A binder for this kinesin light chain from Rotaria socialis faces a surface of mixed chemistry. Its helices display greasy side chains among acidic, basic and small polar ones. Covering nonpolar groups is generally favorable, while taking a polar group out of water has a cost, and a 63-residue minibinder has to balance the two. All structures and outcomes here come from a prediction model, not from measurement, and real binding may differ.

Target sequence: MGEYSKALEFQEKSLQIRQRILLTTHPDLAESYSSIGVIYNEMGEYSKALEFQEKSLEIRKKALPPTHPDLAESYNNIAVIYHNMKEYSKELTNYQRAVEIGKRSLPSNHPNIQQWENALESAKKNFK

Starting binder: MLSLAQFLRAERTFEKFKRQFPNLNPEDAEEMKELEKIFESVKEGYESGKLKRKRGKRSRKRR

This is the structural model for those sequences.
């Protein structure tokens, strides 16, 4: 728990500085939000984790092409949070989106595609 | 504890950020120095946690 507290303190302070210096649509700002979301998810604070990942996704949608792999990463991160919340329908939807984007932006044999497809298949099992 | 991938990502993005803005106003420069001190704490905690990890296995999620 102490190590999450320090990591969170770092990322929140970094976000505050970046917010003053960077434009609101800068991709590095989305990276900060995503990093905070990952930490909250690891702490079991799923509502906060989702809030930060959705802010990151919103910026990425505005700043990046719709086939950019970072968008797929955002949907994957959101799906993981919904899995932990036992929101399996929402988990499935987000993994489907990650796979769709990844297939448009990466080679079909890319390791991330396989990883996301495995996660999608697992999510289908829980949805039943 | 942060995974190896998460720690390395945080370190790389922090170094990039410092490099992008070498001439901050005095208030922001002081805050960057404080942020660096906090990061050194995170790094020390990661190294200590790494020594305490059983099996030596890292998170399978590397990407």
């Amino acid at each position: 728990m102490g190590e999450y507290s320090k990591a969170l303190e770092f990322q929140e302070k970094s976000l505050q500085i970046r917010q003053r210096i960077l434009l609101t649509t800068h991709p590095d700002l989305a990276e900060s939000y995503s990093s905070i979301g990952v930490i909250y998810n690891e702490m079991g604070e799923y509502s906060k984790a989702l809030e930060f990942q959705e802010k990151s996704l919103e910026i990425r949608k505005k700043a990046l092409p719709p086939t950019h792999p970072d968008l797929a990463e955002s949907y994957n991160n959101i799906a993981v949070i919904y899995h932990n919340m036992k929101e399996y329908s929402k988990e499935l939807t987000n993994y489907q989106r990650a796979v769709e984007i990844g297939k448009r932006s990466l080679p079909s044999n890319h390791p991330n595609i396989q990883q996301w497809e495995n996660a999608l298949e697992s999510a289908k099992k829980n949805f039943k | 504890m942060l995974s190896l991938a998460q720690f390395l990502r945080a370190e790389r993005t922090f170094e990039k950020f410092k490099r992008q803005f070498p001439n901050l106003n005095p208030e922001d420069a002081e805050e960057m120095k404080e942020l660096e001190k906090i990061f050194e704490s995170v790094k020390e905690g990661y190294e200590s946690g790494k020594l305490k990890r059983k099996r030596g296995k890292r998170s399978r999620k590397r990407r």

The binder lays two helices across the site. Each variant is built on the baseline, meaning the best design so far, and compared with it. Mutations always refer to the binder.

## Positions 21 and 39

With p.Phe21Tyr + p.Phe39Met, the modelled interface deteriorates sharply. In the baseline, the binder's loop residue Phe21 rests against target Ile21 and Leu22, and its Phe39, in helix 2, meets target Phe10. The variant cannot be placed reliably. Either a hydroxyl beside greasy residues or the loss of a ring could be responsible, and neither mutation is kept.

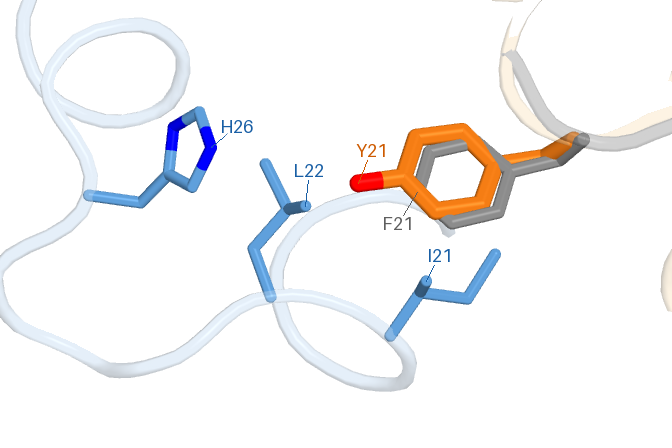
The p.Phe21Tyr site beside target Ile21, Leu22 and His26, with the old side chain gray, the new one orange and target residues blue. Here and below, any dashes link polar atoms that lie close in one sampled model; some don't hold up in repeat predictions, and the text doesn't count them.

## Position 32

Predicted affinity is essentially unchanged by p.Met32Ala. The methionine in helix 2 lies against target Ile17, which alanine only grazes. Elsewhere, binder Arg9 gives up salt bridges to target Glu31 and Glu73, while binder Ala10 reaches target Phe10. The long side chain seems dispensable, but the baseline stays.

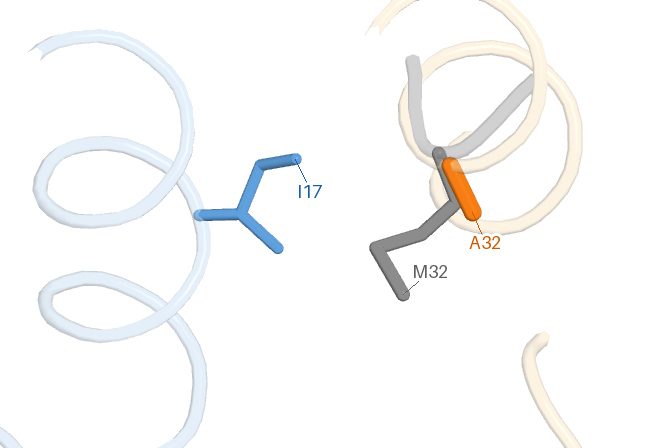
The p.Met32Ala site with target Ile17.

## Position 13

The modelled interface improves with p.Thr13Ile. The threonine in helix 1 has a backbone hydrogen bond with target Arg18; isoleucine instead nestles against target Phe10 and Glu31. Binder Arg9 and Ala10 shift their contacts much as in the previous variant, which gained nothing, so the likelier explanation is the added nonpolar surface beside the target's ring. This variant becomes the baseline.

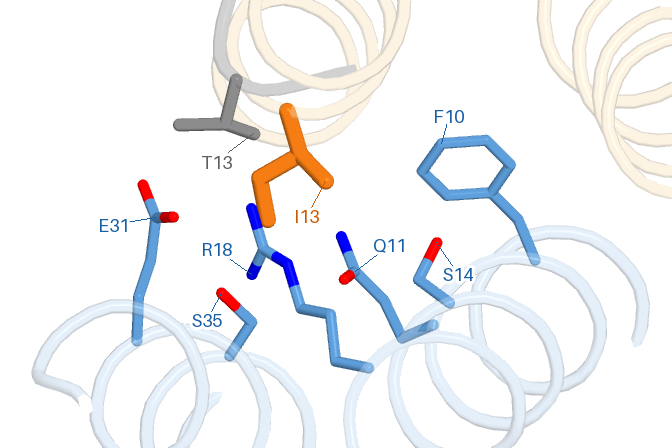
The p.Thr13Ile site among target residues including Phe10, Arg18 and Glu31.

## Position 16

Predicted affinity is lower for p.Lys16Ile. The lysine in helix 1 forms salt bridges with target Asp28 and Glu31, although it also lies near the positive target Arg18. Isoleucine removes attraction and repulsion alike and merely brushes Arg18. The salt bridges appear to be worth the awkward neighbor, and lysine stays.

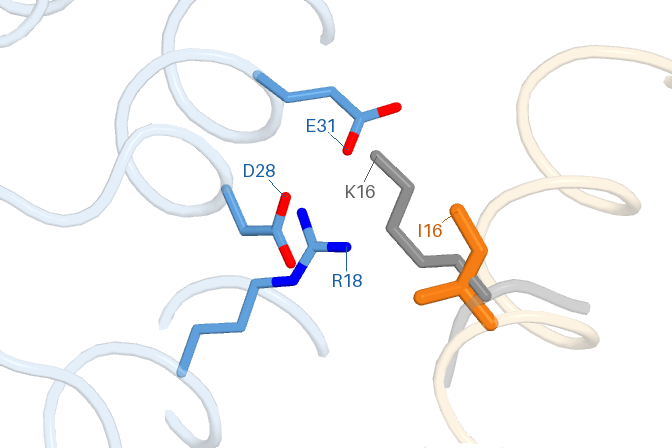
The p.Lys16Ile site with target Arg18, Asp28 and Glu31.

## Positions 14 and 17

Under p.Phe14Asn + p.Phe17Leu, the modelled interface deteriorates. Both sites are in helix 1. Binder Phe14 contacts target Phe10, whereas asparagine hydrogen-bonds to target Ser14 and Arg18. Binder Phe17 spans target Ser14, Ile17 and Arg18, whereas leucine touches Arg18 and Leu22. The binder shifts, and its Ile13 leaves target Phe10. The new polar contacts apparently fail to repay the lost packing, though blame cannot be divided between the mutations. Both are discarded.

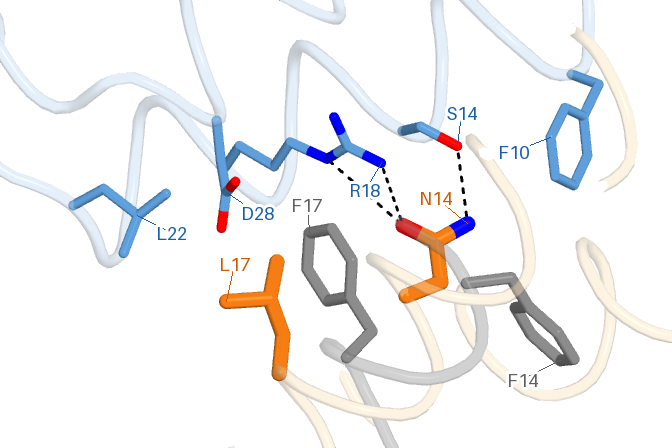
The p.Phe14Asn + p.Phe17Leu sites near target Phe10, Ser14, Arg18 and Leu22, with the old binder laid onto the new pose.

## Position 42

Introducing p.Val42Lys makes predicted affinity much lower. The valine in helix 2 sits against target Lys6, and with lysine in its place the model finds no dependable arrangement. A long positive side chain beside another is a plausible cause, so valine remains.

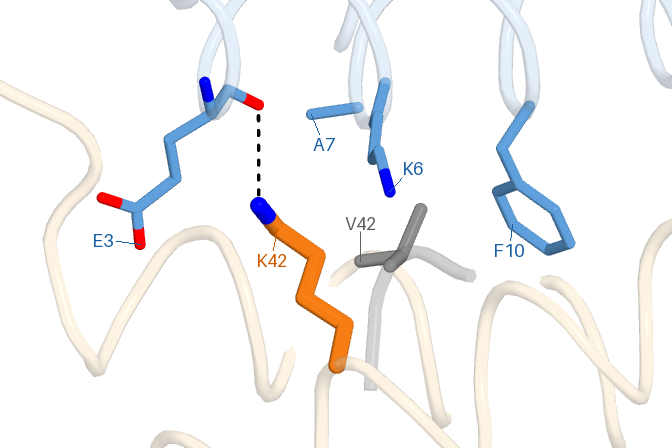
The p.Val42Lys site with target Glu3, Lys6, Ala7 and Phe10.

## Positions 1 and 38

Predicted affinity is higher with p.Met1Gln + p.Ile38Leu. In the binder's opening loop, methionine has a backbone hydrogen bond with target Glu3; glutamine leans on Glu3 and has a backbone bond with target Tyr4. In helix 2, leucine touches target Glu9, Phe10 and Lys13, just as isoleucine does. Binder Leu35 also gains target Ser14, and binder Val42 gains target Phe10, although binder Leu2 loses target Ala7. Helix 2 may be seated better, but neither mutation can be credited alone. Both enter the baseline.

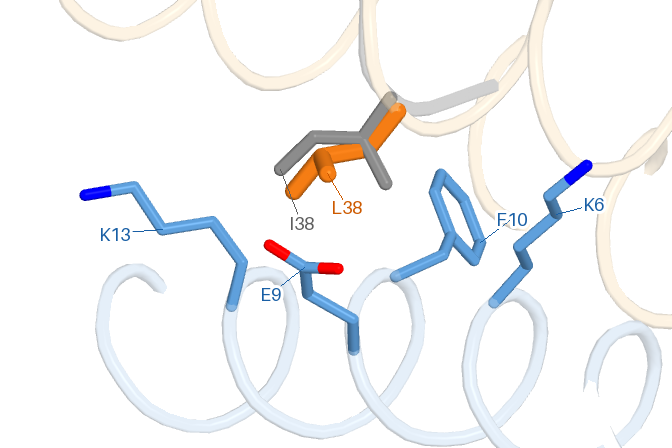
The p.Ile38Leu site with target Lys6, Glu9, Phe10 and Lys13.

## Position 14

The modelled interface holds steady with p.Phe14Tyr. Either ring lies against target Phe10, which suggests that the aromatic contact survives and the hydroxyl is tolerated. With nothing gained, the baseline keeps phenylalanine.

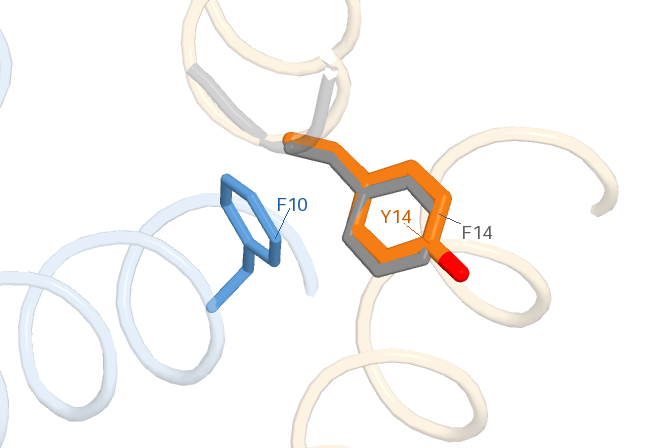
The p.Phe14Tyr site with target Phe10.

## Positions 31 and 39

For p.Glu31Ile + p.Phe39Trp, predicted affinity is far lower. Binder Glu31, in helix 2, touches target Lys13 and Ile17 and forms salt bridges with target Lys13 and Arg20. Isoleucine keeps only the Ile17 contact. Tryptophan at binder position 39 still meets target Phe10. The missing salt bridges are the visible loss, but the bulkier ring may contribute too. Neither mutation is carried forward.

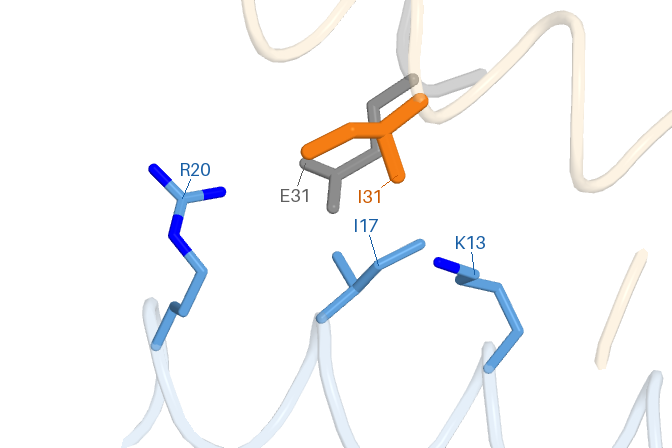
The p.Glu31Ile site with target Lys13, Ile17 and Arg20.

## Position 14 again

The modelled interface deteriorates severely with p.Phe14Glu, and the binder no longer has a trustworthy placement. A carboxylate replaces the ring that faces target Phe10. Since tyrosine is tolerated and asparagine belongs to a poorer variant, this position probably needs a broad, largely nonpolar face. Phenylalanine stays.

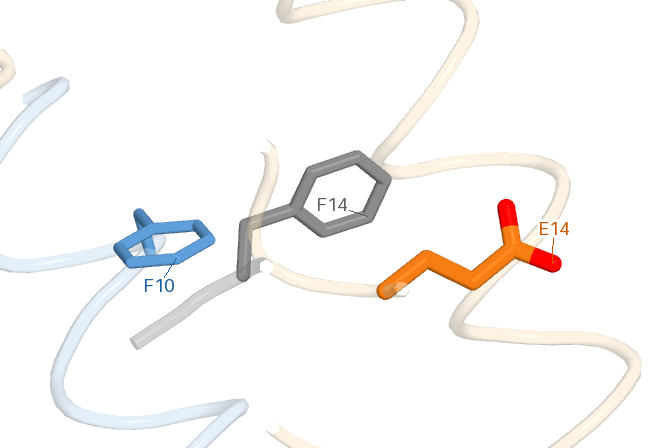
The p.Phe14Glu site with target Phe10, the variant laid onto the earlier design's pose.

## Positions 6 and 12

Combining p.Gln6Glu + p.Arg12Ser leaves predicted affinity about level. In helix 1, binder Gln6 touches target Ile39 and hydrogen-bonds to target Glu42. Glutamate loses that bond, contacts target Val38 and Glu42, and brings like charges together. Binder Arg12 only skims target Glu31, and serine has no lasting contact. Neither original side chain looks essential, unless the effects cancel. The baseline is unchanged.

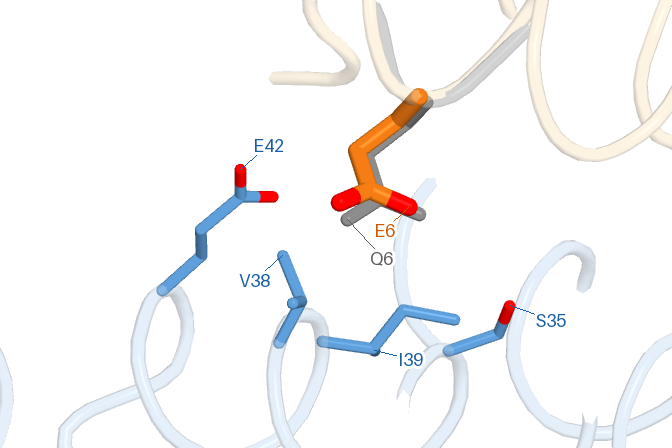
The p.Gln6Glu site with target Ser35, Val38, Ile39 and Glu42.

## Position 13 again

With p.Ile13Asn, predicted affinity is lower. Isoleucine's contacts with target Phe10 and Glu31 give way to hydrogen bonds with target Gln11 and Arg18, and binder Val42 also loses target Phe10. Isoleucine outperforms both threonine and asparagine, suggesting that nonpolar cover is worth more here than hydrogen bonds that water could also supply. It is retained.

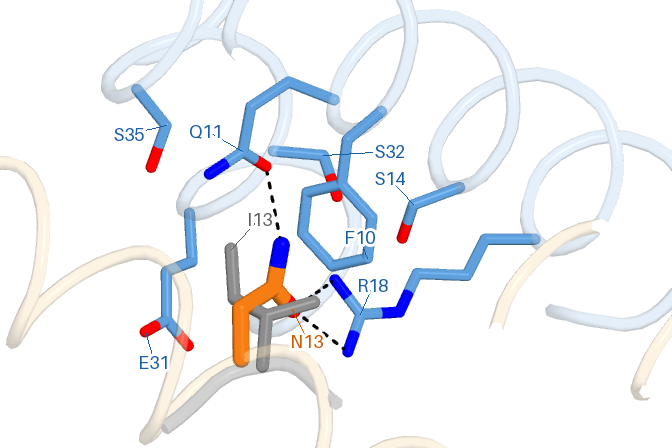
The p.Ile13Asn site among target residues including Phe10, Gln11, Arg18 and Glu31.

## Position 35

A steep deterioration of the modelled interface follows p.Leu35Phe. The leucine in helix 2 fits among target Phe10, Lys13, Ser14 and Ile17, while the variant yields no convincing complex. Both side chains are hydrophobic, so shape is the likely problem: a rigid ring may not fit this enclosed space. Leucine stays.

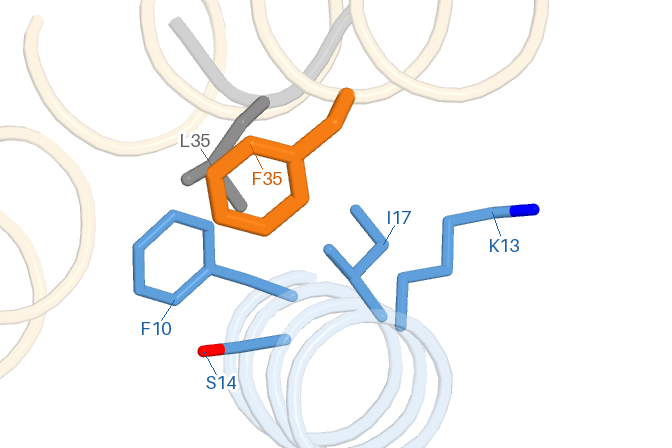
The p.Leu35Phe site with target Phe10, Lys13, Ser14 and Ile17.

## Position 17

Predicted affinity is much lower with p.Phe17Tyr. Tyrosine preserves the contacts with target Ser14, Ile17 and Arg18 and adds hydrogen bonds to Ser14, including its backbone. The contacts alone do not explain the loss. Burying the hydroxyl may cost more than those bonds return, even though the same substitution is tolerated at binder position 14. The mutation is dropped.

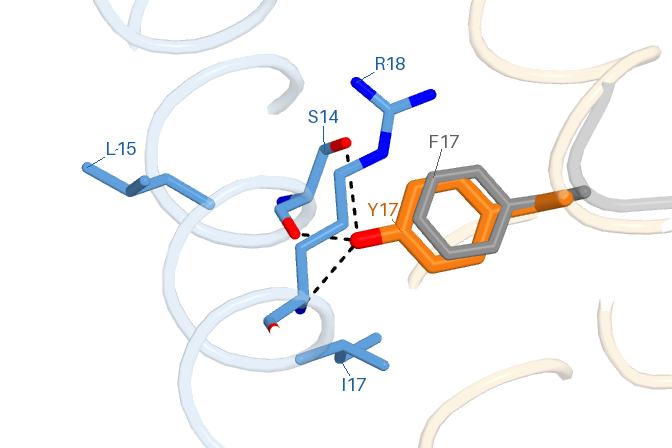
The p.Phe17Tyr site with target Ser14, Leu15, Ile17 and Arg18.

## Position 12

Making p.Arg12Lys has no clear effect on the modelled interface. Lysine turns a marginal contact with target Glu31 into a salt bridge. Binder Lys16 already pairs with that glutamate, which may be why another partner adds little. Arginine stays in the baseline.

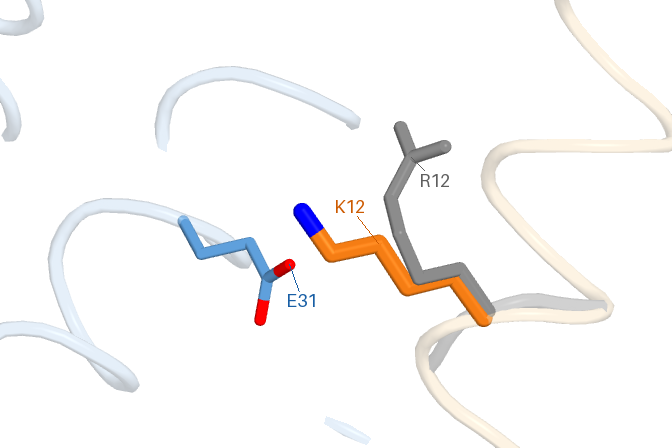
The p.Arg12Lys site with target Glu31.

## Position 6

With p.Gln6Val, the modelled interface improves. Valine keeps glutamine's contact with target Ile39 and gives up its hydrogen bond to target Glu42. Binder Ser3 now bonds to Glu42, binder Leu2 reaches target Tyr4, and binder Arg9 bonds to target Ser34. A compact nonpolar side chain plausibly suits Ile39 and lets its neighbors settle closer. This variant is the new baseline.

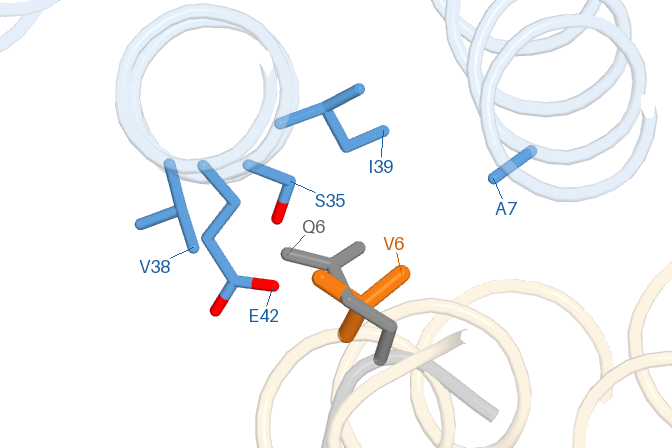
The p.Gln6Val site among target residues including Val38, Ile39 and Glu42.

## Position 59

Predicted affinity hardly moves with p.Ser59Gly. This position lies in the binder's basic tail, where neither residue makes a sustained contact with the target, so there is little to gain or lose. Serine is kept.

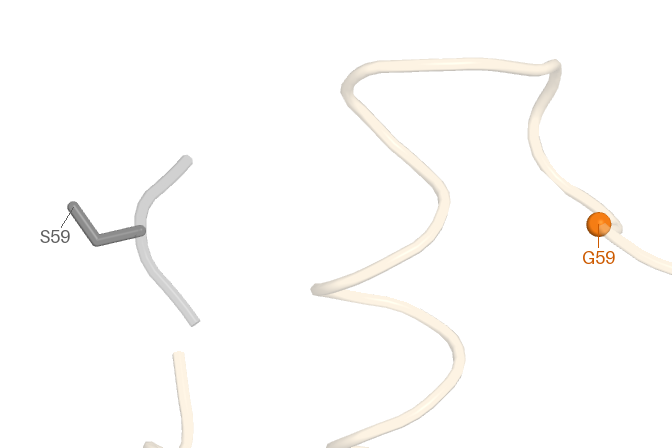
The p.Ser59Gly site, with the old binder laid onto the new pose and no target residue close enough to draw.

## Position 38

The modelled interface deteriorates greatly under p.Leu38Lys. Leucine lies across target Glu9, Phe10 and Lys13. Lysine forms a salt bridge with Glu9 and touches target Lys6, but leaves Phe10. The binder shifts, its Ala10 also losing target Phe10 and its Arg9 losing contacts with target Ser35 and Val38. The ion pair seems a poor exchange for nonpolar packing, and leucine remains.

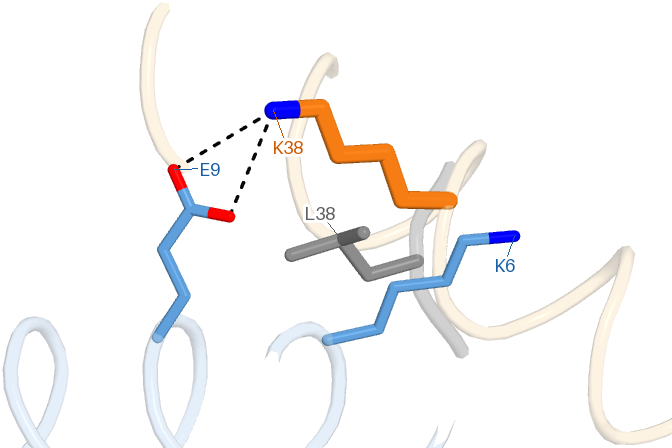
The p.Leu38Lys site with target Lys6 and Glu9, the old binder laid onto the new pose.

## Position 60

For p.Arg60Lys, predicted affinity is about the same. The mutation preserves a positive charge in the tail, and neither side chain engages the target consistently. The baseline stands.

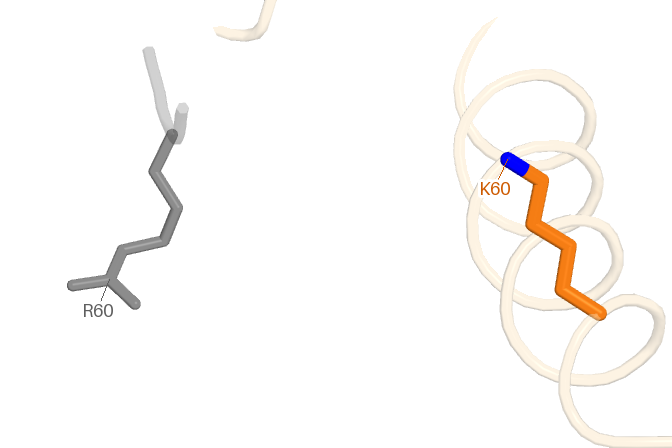
The p.Arg60Lys site, with the old binder laid onto the new pose and no target residue near enough to show.

## The resulting design

The best design overall carries p.Met1Gln + p.Gln6Val + p.Thr13Ile + p.Ile38Leu. Its predicted affinity is much higher than that of the starting binder, and the model is confident in its interface.

Final binder: QLSLAVFLRAERIFEKFKRQFPNLNPEDAEEMKELEKLFESVKEGYESGKLKRKRGKRSRKRR

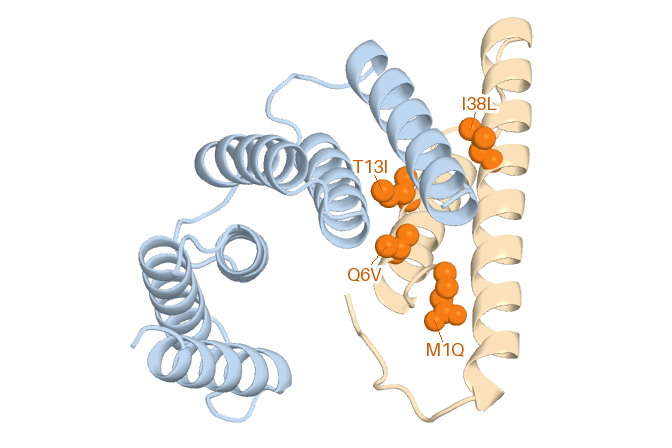
The whole final complex, with the target pale blue, the binder pale orange and side chains that differ from the start as orange spheres.

## What the target wants

The predictions favor a close-fitting nonpolar shell around target Phe10, supplied by binder Ala10, Ile13, Phe14, Leu35, Leu38, Phe39 and Val42. They prefer isoleucine to polar residues at 13, an aromatic ring at 14, leucine to phenylalanine at 35, and aliphatic side chains to lysine at 38 and 42. On either side, they favor phenylalanine at binder position 17, against target Ser14, Ile17 and Arg18, and valine at 6, against target Ile39. Binder Phe21 and Phe39 are sensible to keep, although each is changed only alongside another mutation.

Charge is favored where it has established partners: binder Lys16 with target Asp28 and Glu31, and probably binder Glu31 with target Lys13 and Arg20. Binder positions 12, 32, 59 and 60 appear tolerant of the substitutions tried. The predictions discourage charges in the shell around target Phe10, extra bulk at binder position 35, a hydroxyl on the ring at 17, and trading nonpolar packing for a new hydrogen bond or salt bridge.